Mutating a minibinder against a Massilia DUF4411 family protein

The target, a DUF4411 family protein from an unclassified Massilia, possibly a single domain of it: MLVFDTSSIIYAWDNYPQDQFPTLWNWLAQELNASRICLSEVVSTEVLGVSPECSHWLHSLTVSYLPINDAVLQEALRLKALLQIGAHYQGGVGENDLLVIATAKQHNAELITNEAVQRTLPKLRANYKIPAVCDLPTVEVDCCSFLDFMRRSKVVFG

The starting binder, 85 residues long: MSKKGKTWEERWRELRRRLRKQDLRNNYDDVVEIFEHIVEVYEEIEESEDPEKLRELFEELKDDIKNLEKEVKGFRLFLEEVLSD

Modelled complex:
Amino acid sequence: MLVFDTSSIIYAWDNYPQDQFPTLWNWLAQELNASRICLSEVVSTEVLGVSPECSHWLHSLTVSYLPINDAVLQEALRLKALLQIGAHYQGGVGENDLLVIATAKQHNAELITNEAVQRTLPKLRANYKIPAVCDLPTVEVDCCSFLDFMRRSKVVFG
Amino acid sequence: MSKKGKTWEERWRELRRRLRKQDLRNNYDDVVEIFEHIVEVYEEIEESEDPEKLRELFEELKDDIKNLEKEVKGFRLFLEEVLSD
């Protein structure tokens, strides 16, 4: 099971227009309809706010929207405390990112995200982006970018 | 069922309300930590004569100022949220 965040979906939408990459999007539709790729409930709202067209396309599919239940909320709070981030801090992961990471962890899913990999970790954990948070020993969520996911699939789009 | 009709957003907000003093402490501690690092960098600048080291220290100071801007913005938004409740 893979979980996409908003950054990975929007990256794909913006960089691979459907009319120029129809085979890619047919493949992604198959993965979404088969629940091999899932989304958090929070991602549905975020995509609508960024790209109504992308949101409309997702709604034409049978997407598995993973619920934000009590276990996800509690894990997100644990992550917030672990990172010692204050409310509304914008230097690293936000609250929606915590919910997405918590969702991936609950389902033992790999998280596909286009948030930056930090080659040199920041001094403050509050400045960790999604890949750095996922790599923490007490988190351990596998993650990679949309492009790495695509390359790993070895699917030929053409 | 209507009693359990709260959205995850409402439940998340209620959980965060219980943590407001902890959030305040974290925002405060982050500001203090950034300022402490700024003081350390400034002292190193005062002690150094090496042009390459000074360039590195000025970059570090610039990054500290950027982090401080982000923290102050978040702190203000937090206080606005608390005061609007």

The binder meets the target with two helices. The first lays Trp8 and Trp12 on a hydrophobic patch that includes the target's Val42, Ile68, Leu73, Leu77 and Leu99, flanked by its acidic Asp70 and Glu95. It then runs past the target's Gln84 to Gly91 loop toward Lys123 and Leu124. The second helix also touches that loop.

Every structure and every effect on binding here is computed, and none is measured. Each trial mutates the best binder so far, called the parent, and is compared with it.

Trial 1. Going by the prediction, can we make Arg11Tyr/Lys70Ile without losing binding? Result: No, binding likely drops. In the parent, Arg11 forms a salt bridge with the target's Asp70 and rests against its Leu73, while Lys70 only grazes the target's loop. The mutant has no reliable predicted placement, so its contacts cannot be read. Tyrosine cannot supply the positive charge, a plausible cause, but either mutation could be responsible. The parent stays.

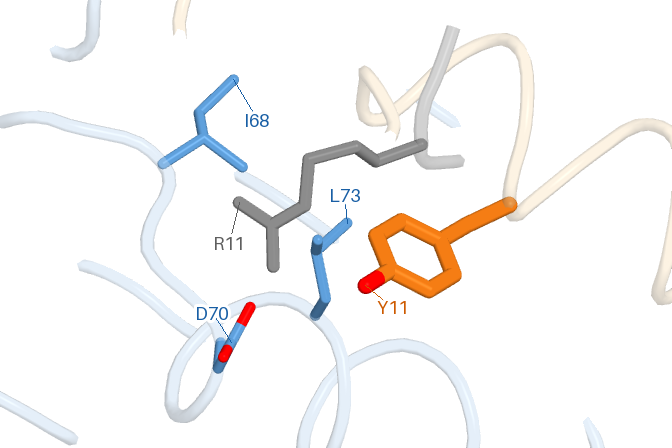
Arg11Tyr near the target's Ile68, Asp70 and Leu73, with the old side chain in gray, the new one in orange and target residues in blue. These views use one predicted model apiece and draw its polar contacts as dashes; the text counts only contacts that most of the models share.

Trial 2. What would we expect Lys73Gln/Phe78Gln to do to binding strength? Result: Probably weaken it. Lys73 lies against the target's Gln90, and Phe78 covers its Ala87. With glutamine at both positions, the model cannot dock the binder with confidence. Trading an aromatic ring for a polar amide may loosen the hold on the loop, though the two effects cannot be separated. Neither mutation is kept.

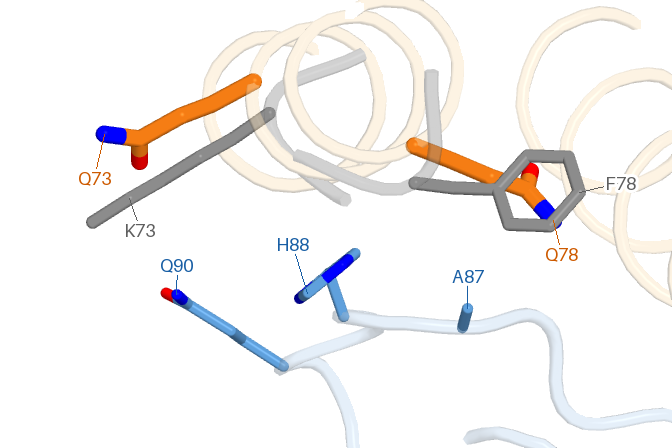
Lys73Gln/Phe78Gln with the target's Ala87, His88 and Gln90.

Trial 3. How does Asp30Asn alter the modelled interaction? Result: The interaction is predicted to be enhanced. Asp30 only brushes the target's Gln84, Gly86 and Ala126, whereas Asn30 makes a hydrogen bond to the Gln84 backbone. The side chains are almost the same shape, so the likely lesson is that a neutral group sits more comfortably against this loop than a carboxylate. Asn30 joins the parent.

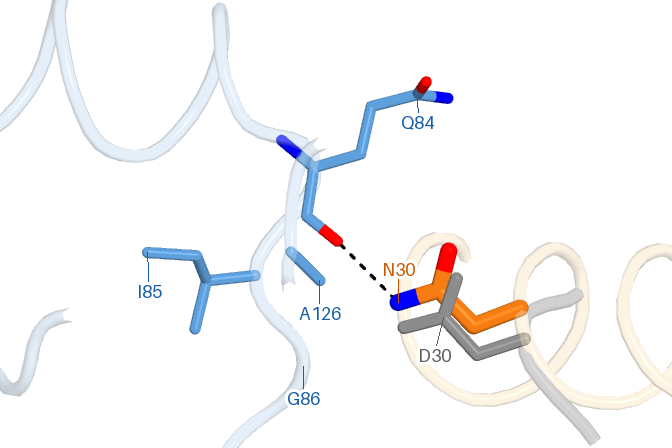
Asp30Asn with the target's Gln84, Ile85, Gly86 and Ala126.

Trial 4. Is Arg16Glu safe for predicted binding? Result: Yes, binding should hold steady. The mutation replaces a salt bridge to the target's Glu95 with two negative charges close together. However, Glu16 finds a hydrogen bond to the target's Tyr89, the binder's Arg13 takes over the bridge to Glu95, and its Asn26 and Asn30 add contacts. These gains probably offset the loss. The parent keeps Arg16.

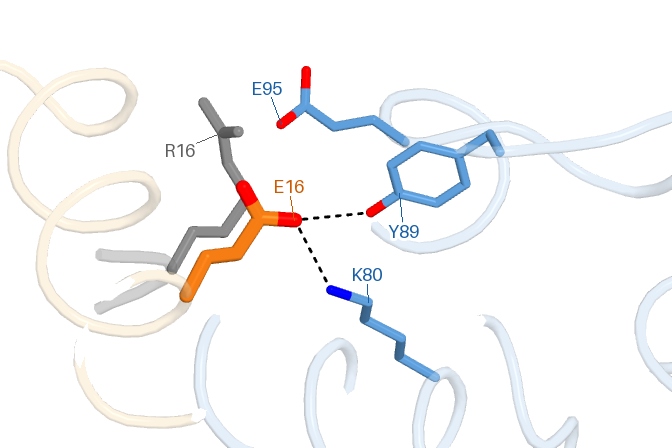
Arg16Glu with the target's Lys80, Tyr89 and Glu95.

Trial 5. What should Asn30Leu do to computed binding? Result: Probably nothing. Leucine gives up the hydrogen bond to the target's Gln84 backbone and instead packs against its Tyr89 and Ala126. Elsewhere, the binder's Leu19 and Lys70 lose contacts. Since leucine does about as well as asparagine, the earlier gain may owe more to removing a charge than to that particular hydrogen bond. Asn30 stays.

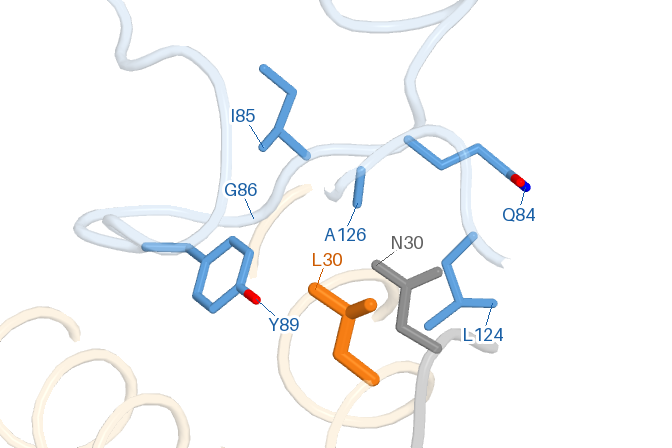
Asn30Leu with the target's Gln84, Tyr89 and Ala126.

Trial 6. How does the predicted interaction respond to His37Asp? Result: It is enhanced. His37 leans on the target's Lys123, and Asp37 keeps that contact while adding a salt bridge. A full negative charge is probably a better partner for lysine than a mostly neutral histidine. The binder's Asn26 also gains packing and a backbone hydrogen bond at the target's Ile85, and its Asn30 reaches the target's Leu124. Asp37 is carried forward.

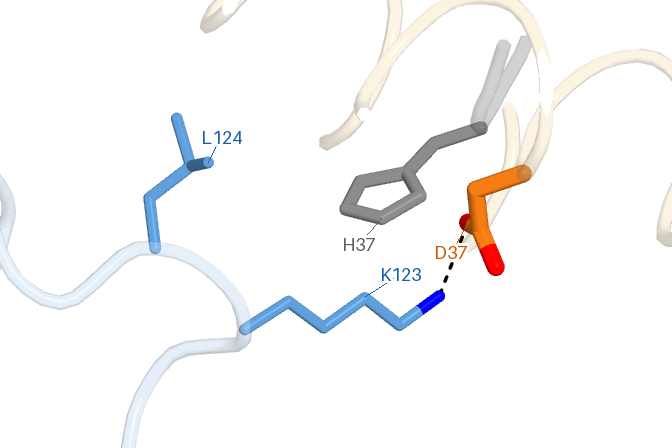
His37Asp with the target's Lys123 and Leu124.

Trial 7. Can we make Trp12Phe and expect binding to hold? Result: No, binding likely drops. Trp12 touches the target's Leu73, Ala76, Leu77, Glu95 and Leu99, and donates a hydrogen bond to Glu95. Phenylalanine keeps most of the packing, but it falls short of Ala76 and has no ring NH to donate. The second helix also loses contacts with the target's His88 and Tyr89. This pocket seems to prefer the larger indole, and Trp12 stays.

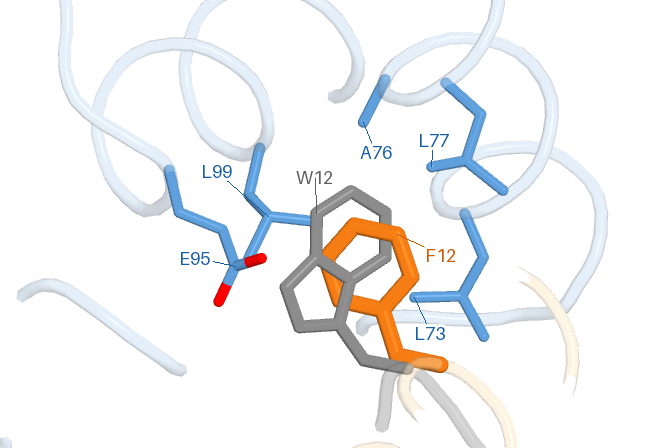
Trp12Phe with the target's Leu73, Ala76, Leu77, Glu95 and Leu99.

Trial 8. What effect on binding would we expect from Arg16Lys? Result: Probably none. Lysine preserves the packing and the salt bridge with the target's Glu95. It drops arginine's contact with the target's Lys80, which had brought like charges together and may have been worth little. The two long, basic side chains look interchangeable here, and the parent is unchanged.

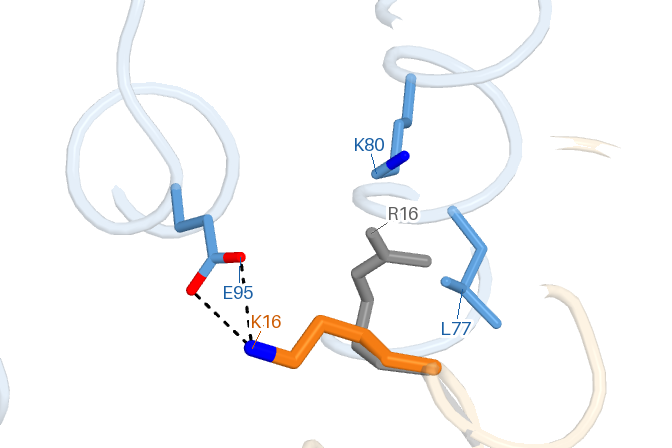
Arg16Lys with the target's Leu77, Lys80 and Glu95.

Trial 9. How does Glu71Ser change the computed interaction? Result: The interaction is diminished. Both side chains touch the target's Tyr89, so the local contacts offer little explanation. Elsewhere, the binder's Trp8, Arg11 and Lys73 gain contacts while its Leu19, Asn26 and Asn30 lose some. Short serine, which also favors helices less than glutamate does, may let the binder settle differently. Glu71 is retained.

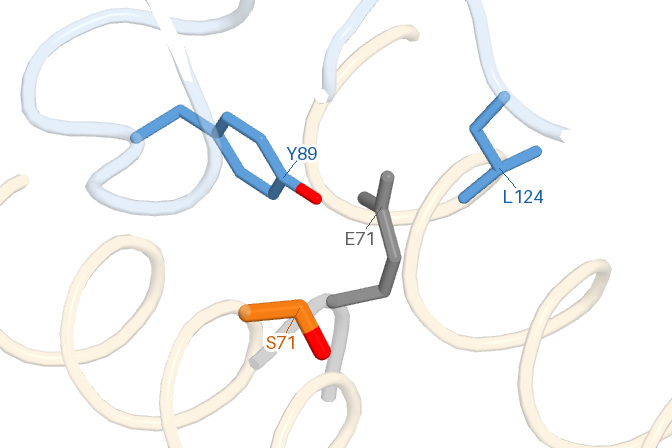
Glu71Ser with the target's Tyr89 and Leu124.

Trial 10. Can we introduce Arg16Trp without a predicted loss of binding? Result: No, it likely falls. Tryptophan still lies against the target's Lys80 and Glu95 but cannot form the salt bridge, and the binder's Trp12 loses its packing on Glu95. Glutamate also gave up that bridge and was tolerated, so charge alone is not the answer. More likely the bulky ring disturbs Trp12, with no replacement bridge to compensate. Arg16 stays.

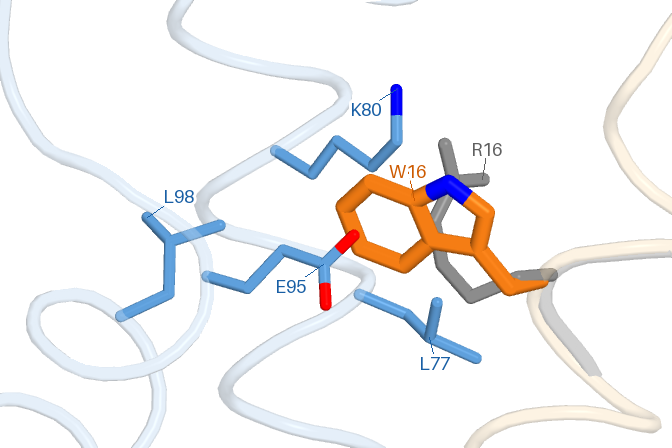
Arg16Trp with the target's Leu77, Lys80 and Glu95.

Trial 11. What is Arg11Met expected to do to binding strength? Result: Probably weaken it. Methionine packs against the target's Leu73, but the salt bridge to its Asp70 is gone. With no other mutation involved, this is clearer evidence than Trial 1 that position 11 benefits from a positive charge, which hydrophobic contact does not seem to replace. The parent keeps Arg11.

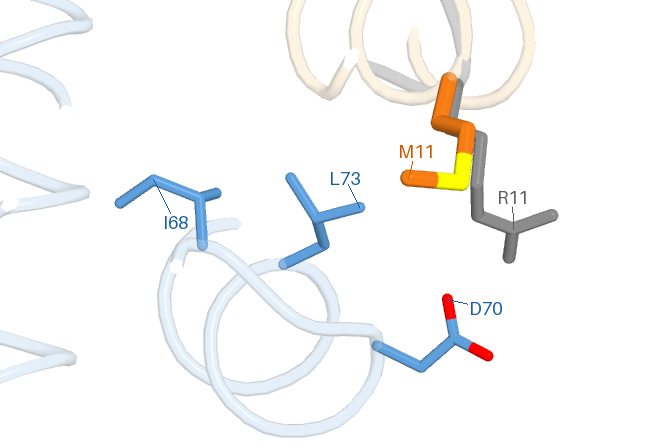
Arg11Met with the target's Ile68, Asp70 and Leu73.

Trial 12. How does Glu33Arg affect the modelled interaction? Result: It leaves the interaction essentially unaltered. Glu33 rests on the target's Leu124, while Arg33 instead makes a hydrogen bond to its Gln84. The binder's Asn30 also slips off Leu124. Neither side chain at position 33 forms a salt bridge, which may be why reversing the charge matters so little. Glu33 remains.

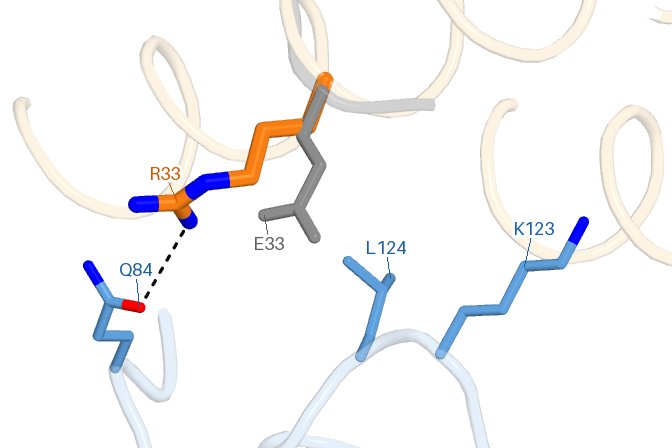
Glu33Arg with the target's Gln84, Lys123 and Leu124.

Trial 13. Does the prediction let us make Asn67Asp without losing binding? Result: Yes, binding should hold steady. Aspartate does what asparagine did, packing on the target's Leu124 and making a hydrogen bond to its Asn127. That amide can donate to either side chain, so the added charge seems to make little difference. The mutation is not adopted.

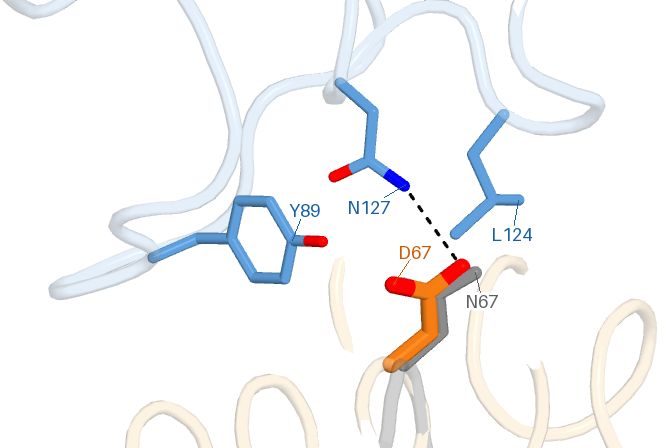
Asn67Asp with the target's Tyr89, Leu124 and Asn127.

Trial 14. What should we expect of binding with Lys70Glu/Leu77Tyr? Result: It probably weakens. Position 70 touches the target's Tyr89 before and after, and position 77 likewise stays on its His88, so the contacts do not account for the drop. The reversed charge, the bulkier ring or both could be at fault. The parent stands.

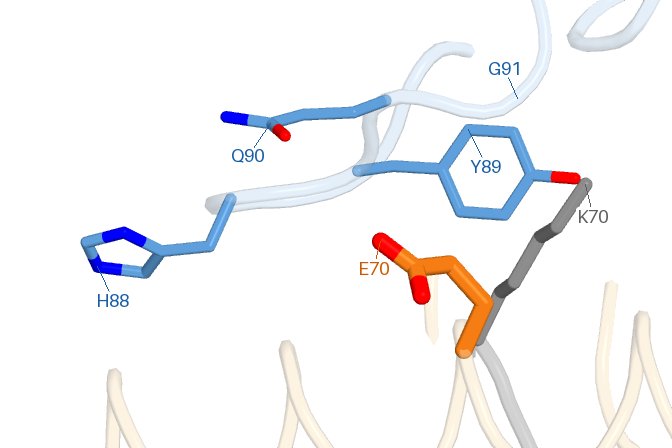
Lys70Glu with the target's His88, Tyr89, Gln90 and Gly91.

Trial 15. How does Ile34Thr/Asn67Thr alter the predicted interaction? Result: It is greatly enhanced. In the parent, both residues pack on the target's Leu124, and Asn67 makes a hydrogen bond to its Asn127. The threonines make only glancing contact. Elsewhere, the binder's Arg11, Arg16 and Asp23 gain packing on the target's Leu73, Ala87 and Gly86, respectively. The binder's Trp12 loses its hydrogen bond, and its Leu15 and Leu19 lose some packing. Compact side chains may let the helices seat better on the loop, but the contacts do not settle this, and neither mutation can be credited alone. Both enter the parent.

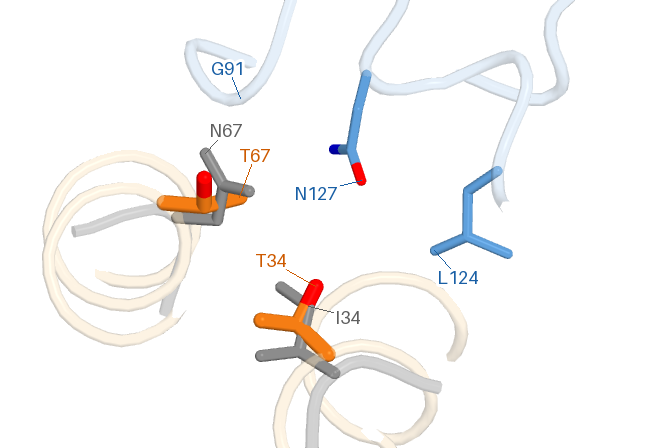
Ile34Thr/Asn67Thr with the target's Gly91, Leu124 and Asn127, the old binder laid onto the new pose.

Trial 16. Can we make Lys70Asn and expect to keep our binding? Result: Yes, it should stay about the same. Lys70 now lies against the target's Gln90, and asparagine does too. The binder's Trp12 regains its hydrogen bond to the target's Glu95 without a net benefit. Position 70 apparently does not need a positive charge in this parent, which nevertheless keeps Lys70.

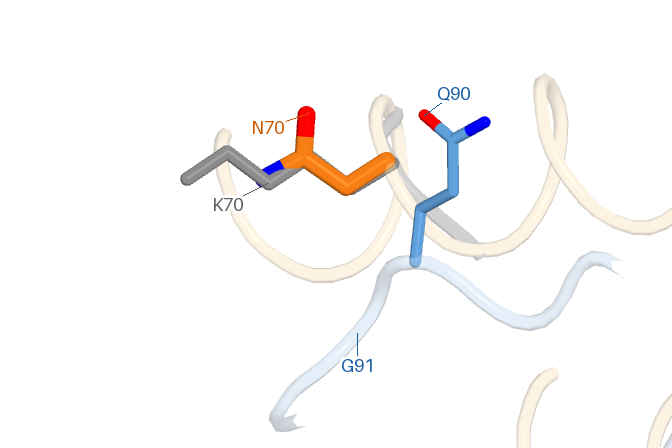
Lys70Asn with the target's Gln90 and Gly91.

Trial 17. What would Lys3Arg/Trp8Leu do to predicted binding? Result: Probably weaken it severely. Position 3, in a loop, has no lasting contact with the target in either form. Trp8 spans the target's Val42, Ile68 and Leu99, and the smaller leucine no longer reaches Val42. Further along, the binder's Asn26 and Asn27 lose contacts with the target's Ile85 and Gly86. Shrinking the tryptophan is the likelier cause, although it is not tested alone. Both mutations are dropped.

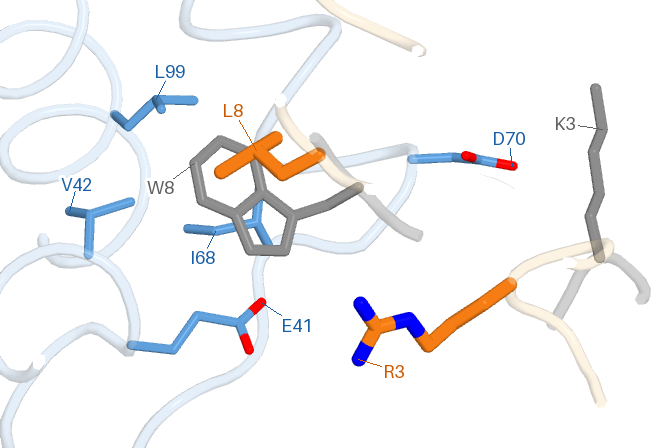
Lys3Arg/Trp8Leu with the target's Val42, Ile68 and Leu99.

Trial 18. How does Leu19Lys/Glu81Ala change the modelled interaction? Result: It is greatly diminished. Leu19 just skims the target's Leu77, and lysine makes no steady contact. Glu81 packs against the target's His88 and forms a hydrogen bond with it, whereas alanine hardly reaches it. The binder's Arg16 and Asp23 also lose contacts at the target's Gly86 and Ala87, and gains by its Trp12, Leu15 and Glu60 do not make up the difference. A looser grip on the loop is a plausible reason, but either mutation could contribute. The parent is unchanged.

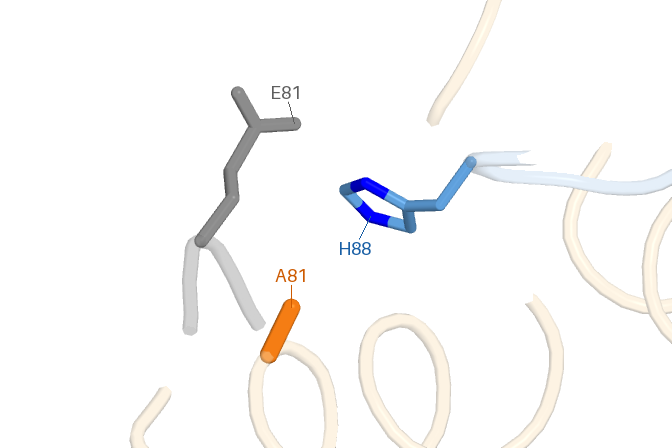
Glu81Ala with the target's His88.

The best design comes from Trial 15 and carries Asp30Asn/Ile34Thr/His37Asp/Asn67Thr. It is predicted to bind far better than the starting binder, with a confidently modelled interface.

Its sequence: MSKKGKTWEERWRELRRRLRKQDLRNNYDNVVETFEDIVEVYEEIEESEDPEKLRELFEELKDDIKTLEKEVKGFRLFLEEVLSD

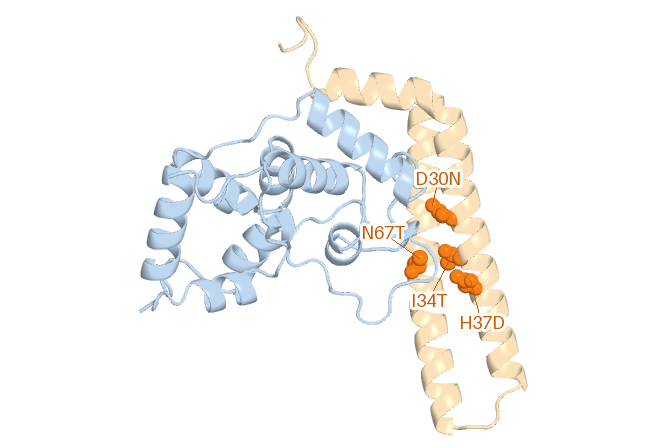
The whole final complex, with the target in pale blue, the binder in pale orange and the side chains that differ from the start as orange spheres.

What does this target want from a binder? The predictions favor large aromatic side chains on its hydrophobic patch: tryptophan at binder position 12 and, on less direct evidence, at 8. They favor complementary charges at the edges, with Arg11 facing the target's Asp70 and Asp37 facing its Lys123. Binder position 16 accepts arginine, lysine or even glutamate, but bulky tryptophan is best avoided.

Along the target's loop, the final model uses the binder's Asp23, Asn27 and Asn30 for backbone hydrogen bonds, with Asp23 also bridging to the target's Lys80. The predictions prefer a neutral residue to aspartate at binder position 30, and glutamate to serine at 71, beside the target's Tyr89. The binder's Phe78 and Glu81 hold the target's Ala87 and His88 and look worth preserving, though each is changed only as part of a pair. Near the target's Leu124 and Asn127, the predictions favor threonines at binder positions 34 and 67 together, even though they touch the target less than the residues they replace.